# Shaping a minibinder against a bacterial cupredoxin-like domain

An exposed strand offers backbone hydrogen bonds, aromatic rings offer nonpolar surface, and charged side chains need either water or a polar partner. This site on a bacterial EfeO-type cupredoxin-like domain-containing protein presents all three, and an 86-residue minibinder must accommodate them together. All structures and binding effects described here are computed predictions, with no measurement behind them.

Target sequence: MHMPKATAQPGKAVAAKTVAIKNFAFAPAAVKVPVGTTVTWTNTDEEPHTVSATSGPFRSGTLMTGATYRYTFTKPGKYRYLCTIHPFMLGTVVVTQ

Starting binder: DEKYDVTLDAVKRPSGNLRLAIIPVTEEDMDIVMQIAFEFTREEVELRRRAVKELLKRLIREYGLDKEDVMRKIREVFEKVEKLLQ

Structure prediction before any mutation:
């Protein structure tokens, strides 16, 4: 049997404050940061993407290739987001005290 | 106790290759369990359809997914693949 070329990444949150947008995914898919942390997203795809909270206040607008978006989290909580252009692209920021 | 769902979608890359995403999530909170993606050429579509179906049969068993819902999602994503190839 021939399997298609596949990639996989787990959804468990990791300690990181930078997220790459590449291959139609947020990498890491979930990050964990303390309150007060600024998270930075960088679009490394040729396609445009967004970082848009599904429950929360952050929205990047369209990020072209190489563009960055930064947001500082001042309240603990779990903040889910997606790309509004490609809504299957999901991400999470877990903000801890 | 934990219930799961799955999201499927596809895009066409500038190269003309297709990328298909399969994302199991927790149903209540939509927490990402895994992000799986396949990349394939126009010529590989039928072979990859079978491989995707086999993977999702395993995910149905592993995560207790609704078989009818998953089969509908597979049909819909490959309909999107066909439209992307037009």
């Amino acid at each position: 049997m021939h399997m298609p070329k596949a990639t996989a990444q787990p959804g468990k949150a990791v300690a990181a404050k930078t997220v790459a947008i590449k291959n139609f995914a947020f990498a890491p898919a979930a990050v964990k940061v303390p309150v007060g942390t600024t998270v930075t997203w960088t679009n490394t795809d040729e396609e445009p993407h967004t970082v848009s909270a599904t429950s929360g206040p952050f929205r990047s607008g369209t990020l072209m290739t190489g563009a960055t978006y930064r947001y500082t989290f001042t309240k603990p909580g779990k903040y889910r987001y997606l790309c509004t252009i490609h809504p299957f692209m999901l991400g999470t920021v877990v903000v801890t005290q | 106790d934990e219930k799961y769902d799955v999201t499927l979608d596809a895009v066409k890359r500038p190269s003309g290759n297709l990328r298909l995403a399969i994302i199991p999530v927790t149903e209540e909170d939509m927490d990402i369990v895994m992000q799986i993606a396949f990349e394939f050429t126009r010529e590989e579509v039928e072979l990859r359809r079978r491989a995707v179906k086999e993977l999702l049969k395993r995910l149905i068993r592993e995560y207790g997914l609704d078989k009818e819902d998953v089969m509908r999602k597979i049909r819909e994503v490959f309909e999107k693949v066909e439209k992307l190839l037009q």

At the start, the binder's third strand and the preceding loop pair with the target backbone from Lys5 to Gly11. Its first two strands cover target Phe24 and Phe88, flanked by salt bridges. Each design modifies the template, meaning the best sequence so far.

## The contact loop and the aromatic patch

With I32V, the binder is predicted to bind more tightly, and the edit enters the template. In the loop before the third strand, Ile32 rests against target Gly11 and Leu90. Valine keeps both and adds target Ala29, although binder Gln35 loses its packing against target Gln9 and binder Glu39 its backbone bond to target Lys5. The smaller side chain may seat the loop better.

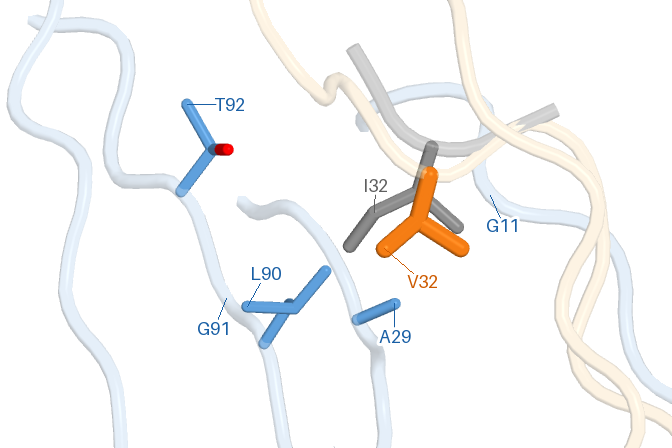
I32V beside target Gly11, Ala29 and Leu90, with the old side chain gray, the new one orange and target residues blue. Throughout, dashed lines are the polar contacts of just the one model drawn; the description keeps to bonds found in a majority of the models.

R19M, in the second strand, makes the modelled interaction stronger and is kept. Methionine lies against target Asn23 and Phe24 as arginine does, but gives up a hydrogen bond to the Asn23 backbone. Nonpolar character beside the ring appears to be worth more than that bond.

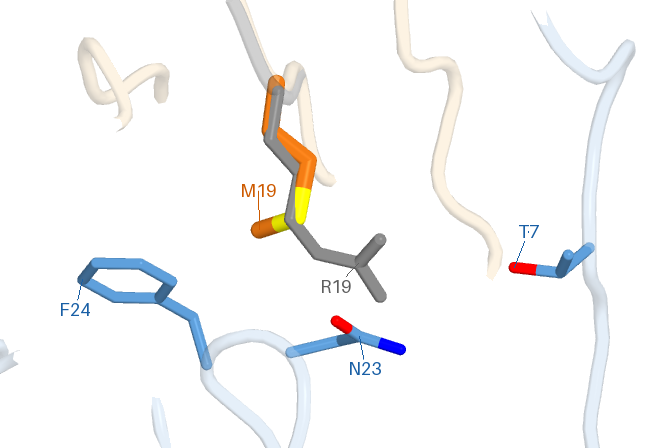
R19M with target Thr7, Asn23 and Phe24.

The I23L design is predicted to bind far more weakly, so isoleucine stays. From the second strand, binder Ile23 presses on target Phe88, which leucine only grazes. Elsewhere, binder Phe38 gains target Pro4, while binder Arg13 loses a salt bridge to target Asp45. Since the two side chains are isomers, the position of the branch probably matters.

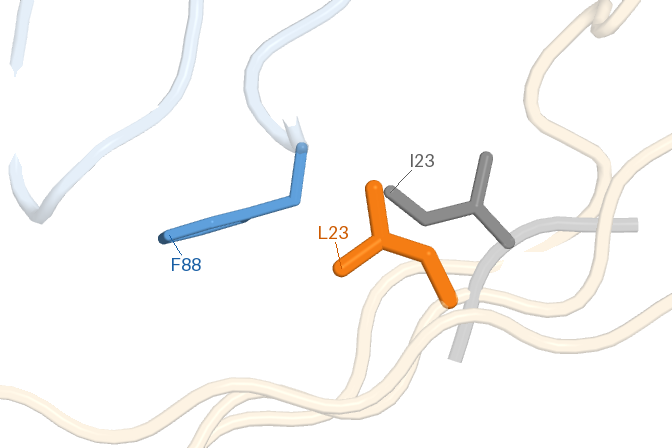
I23L next to target Phe88.

Combining D31V and Q35Y makes binding much less likely, by the model, and neither is retained. Binder Asp31 forms salt bridges with target Lys78 and Arg80, while binder Gln35 pairs with the backbone of target Gln9. The variant cannot be placed reliably. Lost charge pairing is a plausible cause, but so is the tyrosine's bulk.

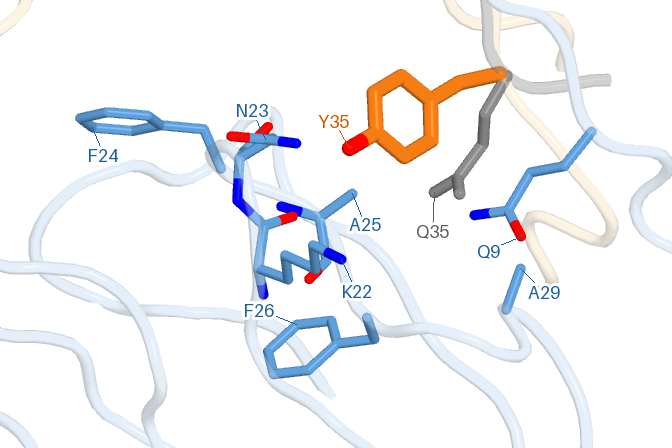
Q35Y laid onto the template's pose, near target Gln9, Phe26 and Ala29.

After M19Q, the modelled interaction gets much weaker, and methionine remains. Its contacts with target Asn23 and Phe24 give way to an uncertain binding arrangement. Glutamine is similar in length but polar, which supports the inference that this position prefers a nonpolar side chain.

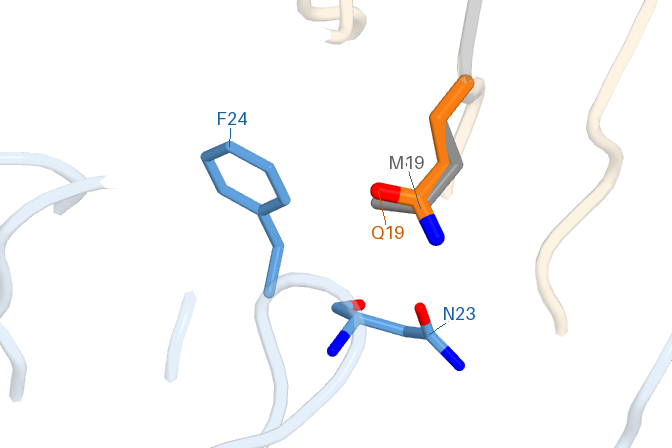
M19Q superimposed on the template's pose, with target Asn23 and Phe24.

## The strand edge and its flanks

A design carrying R13Y and V33S is far less likely to bind, by the model, and is set aside. In the template, first-strand Arg13 touches target Phe24, hydrogen-bonds to target Asn23 and pairs with the target's acidic Asp45 and Glu47. Binder Val33 makes a backbone bond with target Gly11. No dependable complex emerges for the variant; tyrosine cannot replace the salt bridges, though serine may share the blame.

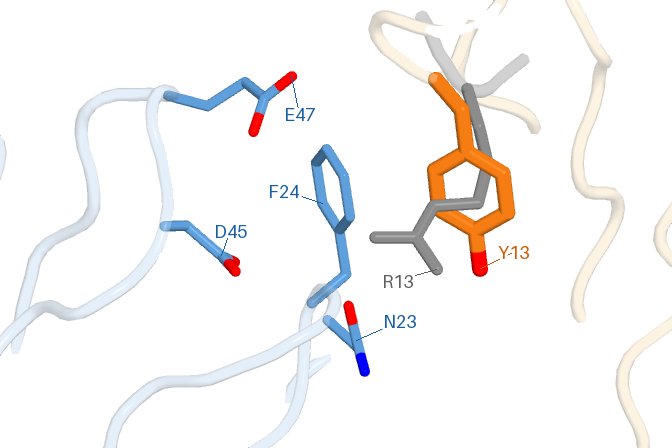
R13Y among target Asn23, Phe24, Asp45 and Glu47.

V33L with T41Y is predicted to bind much more weakly, leaving the template unchanged. Both positions lie in loops: Val33 holds target Gly11 through its backbone, and Thr41 has no lasting target contact. Leucine could in principle make the same bond, and the variant's placement is unresolved, so the contacts do not explain the loss.

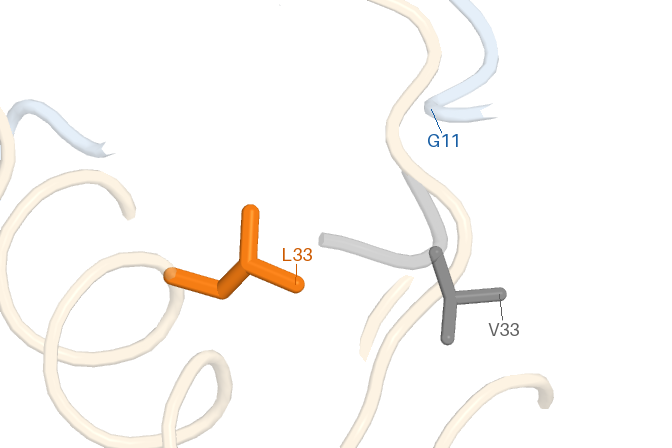
V33L laid onto the template's pose beside target Gly11.

The third-strand edits M34Q and E39V make the modelled interaction far weaker and are dropped. Met34 lies against target Gln9, whereas glutamine only brushes target Pro10; position 39 loses its faint contact with target Lys5. Among other shifts, binder Arg13 loses its salt bridge to target Asp45. Reduced packing along the strand may contribute, but neither edit is tested alone.

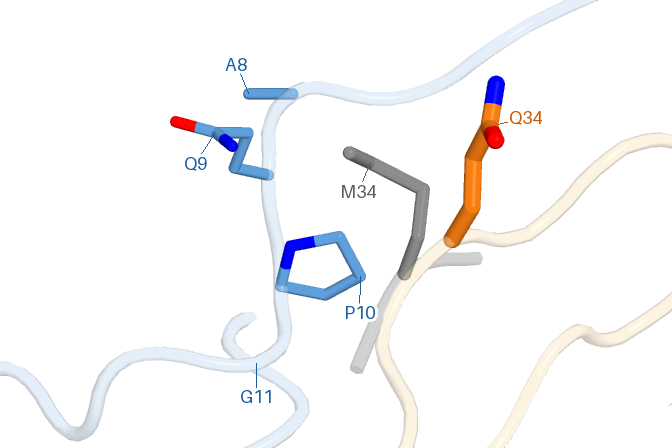
M34Q along target Ala8, Gln9, Pro10 and Gly11.

With F38Q, binding is much less likely, by the model, so the template keeps phenylalanine. Its ring covers target Ala6 from the third strand, while glutamine finds no stable partner. The bridge from binder Arg13 to target Asp45 also disappears. Nonpolar cover probably reinforces the paired backbones.

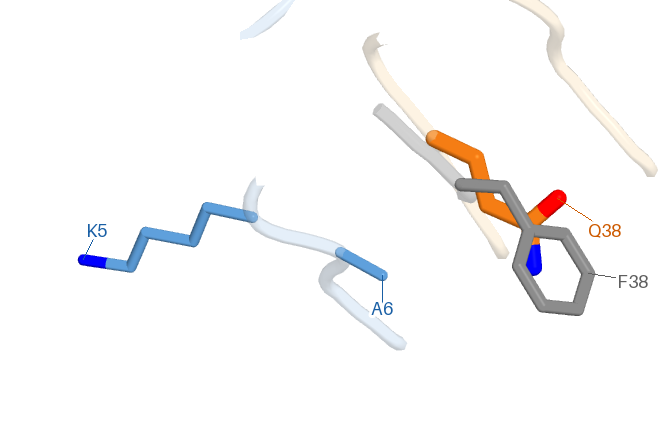
F38Q opposite target Lys5 and Ala6.

The F40P design is predicted to bind far more weakly and is discarded. Phe40 makes no persistent target contact, yet the variant has no well-defined position on the target. Proline lacks an amide hydrogen and restricts the backbone, so it may distort the third strand or remove support within the binder.

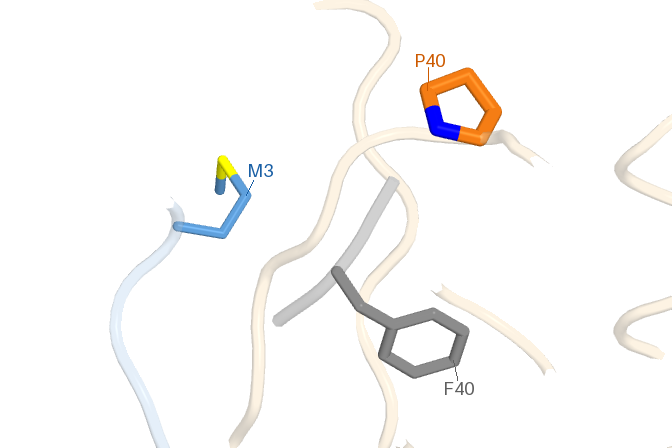
F40P overlaid on the template's pose near target Met3.

When M34N accompanies E39K, the modelled interaction gets much weaker, and both are left behind. Template Met34 contacts target Gln9, and Glu39 just reaches target Lys5; the new contacts cannot be assigned with confidence. A polar residue at 34 may again cost packing, and the new lysine may repel target Lys5.

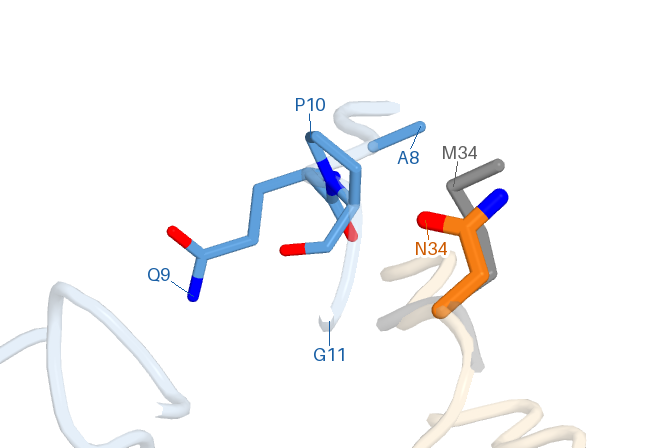
M34N laid onto the template's pose, along target Ala8 to Gly11.

V32W is predicted to bind more weakly, so valine stays. Tryptophan retains valine's contacts with target Ala29 and Leu90, spreads over target Ala8 to Pro10 and Ala30, and hydrogen-bonds to target Thr92. However, binder Asp29 loses its backbone bond and packing with target Arg80. Bulk seems to displace the loop, consistent with valine also outranking isoleucine.

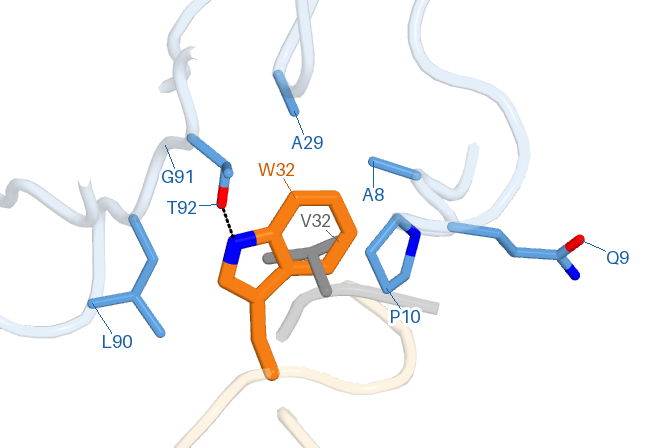
V32W surrounded by target Gln9, Pro10, Ala29, Leu90 and Thr92.

Together, R13L and D31T leave the binder far less likely to bind, by the model, and are not adopted. They remove the charges that pair with target Asp45 and Glu47 on one flank and target Lys78 and Arg80 on the other. No trustworthy placement results. This suggests that the salt bridges matter, without separating their contributions.

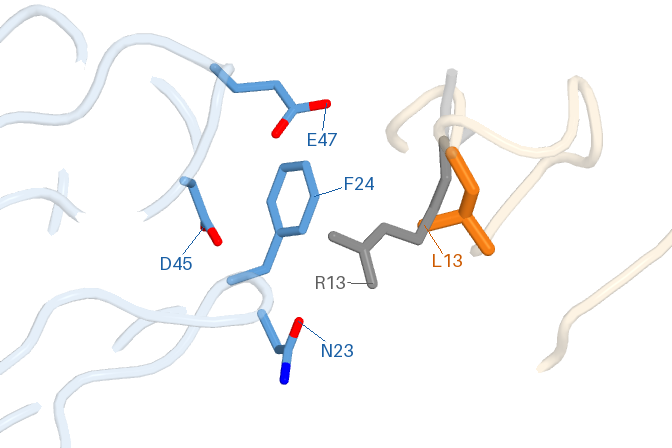
R13L with target Asn23, Phe24, Asp45 and Glu47.

## The sheet face and the acidic loop

For A21F with I36Y, the modelled interaction gets stronger, and both join the template. Second-strand Ala21 touches only target Phe88, whereas phenylalanine spans target Phe24 as well. Third-strand Ile36 skims target Thr7 and Ala8, whereas tyrosine settles against Ala8. Either ring, or both, may fill spare space.

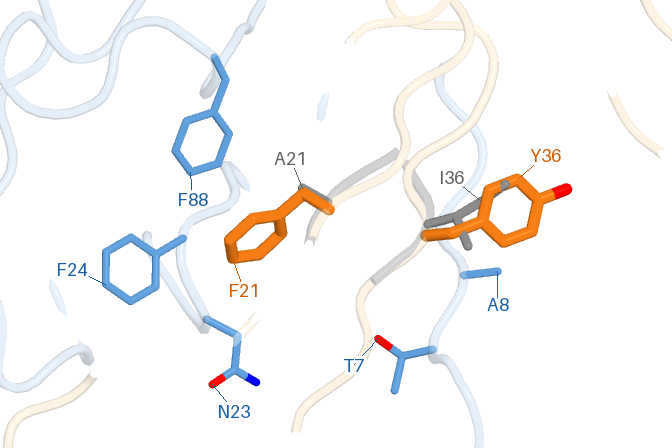
A21F and I36Y with target Thr7, Ala8, Phe24 and Phe88.

Pairing P14L with L47E gives a design predicted to bind much more weakly, and the template stands. Binder Pro14 sits in a loop against target Glu47, while binder Leu47, in the first helix, has no regular target contact. The variant's arrangement is uncertain. A reshaped loop or a charge that disturbs helix packing could be responsible.

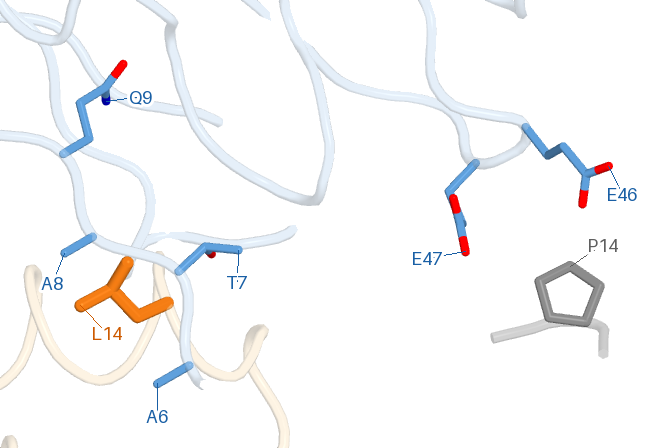
P14L laid onto the template's pose, with target Ala6 to Gln9, Glu46 and Glu47.

T7I makes binding more likely, by the model, and is carried forward. On the first strand, threonine lightly touches target Phe88, and isoleucine grazes both that ring and target Leu90. Binder Val32 loses contact with target Gly11. A nonpolar side chain may suit these surroundings, although such faint contacts explain little.

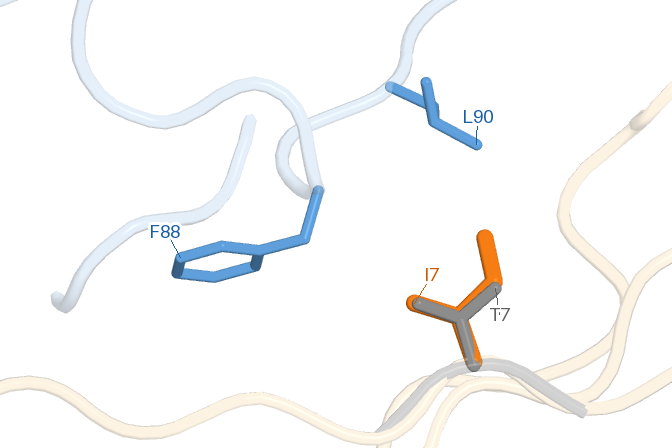
T7I near target Phe88 and Leu90.

With P14Q and R48V, the binder is predicted to bind more tightly, and both edits are kept. Proline simply rests on target Glu47; glutamine contacts target Glu46 and Glu47, bonding to the backbone of the first and through its own backbone to the second. In the helix, Val48 sits against target Pro4, which arginine hardly reaches. Binder Glu39 and Glu44 gain bonds to the target backbone at Lys5 and Met3, while binder Arg13 loses its bridge to target Glu47. The gain could come from either edit.

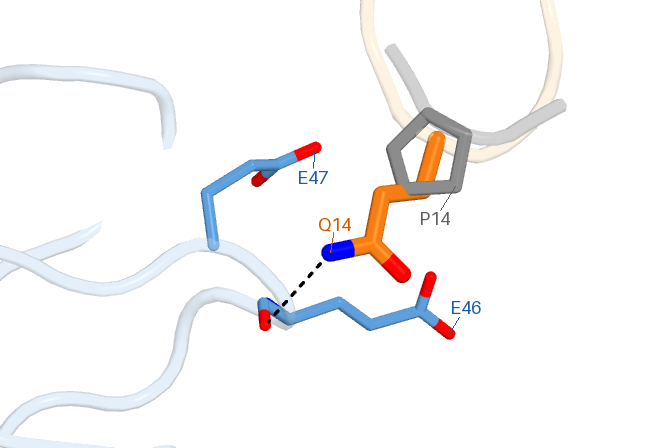
P14Q beside target Glu46 and Glu47.

## The whole interface

The best design carries T7I, P14Q, R19M, A21F, I32V, I36Y and R48V. It is predicted to bind far more tightly than the start, with a confidently modelled interface.

Final binder: DEKYDVILDAVKRQSGNLMLFIIPVTEEDMDVVMQYAFEFTREEVELVRRAVKELLKRLIREYGLDKEDVMRKIREVFEKVEKLLQ

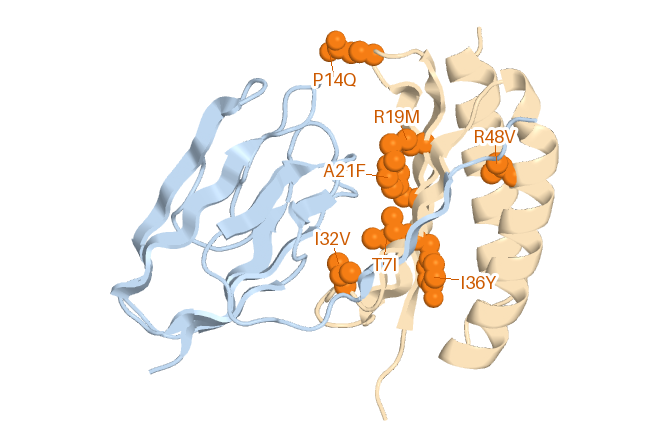
The final complex, with the target pale blue, the binder pale orange and side chains that differ from the start as orange spheres.

The predictions favor a binder that pairs with the target's strand edge through the backbones of residues 33, 35, 37 and 39, supported by large, mostly nonpolar side chains at 34, 36 and 38. Over target Phe24 and Phe88, they favor a nonpolar face of binder Val11, Met19, Phe21 and Ile23, with Ile7 at its margin and a compact Val32 against target Leu90.

At the flanks, the preferred design places binder Arg13 and Gln14 by the target's acidic loop, binder Asp29 and Asp31 by target Lys78 and Arg80, and binder Glu44 and Val48 by the target's amino terminus. The predictions argue against glutamine at binder position 19 or 38, leucine at 23, tryptophan at 32 and proline at 40. Less directly, from paired edits, they discourage polar replacements at 34 and removal of the charges at 13 and 31.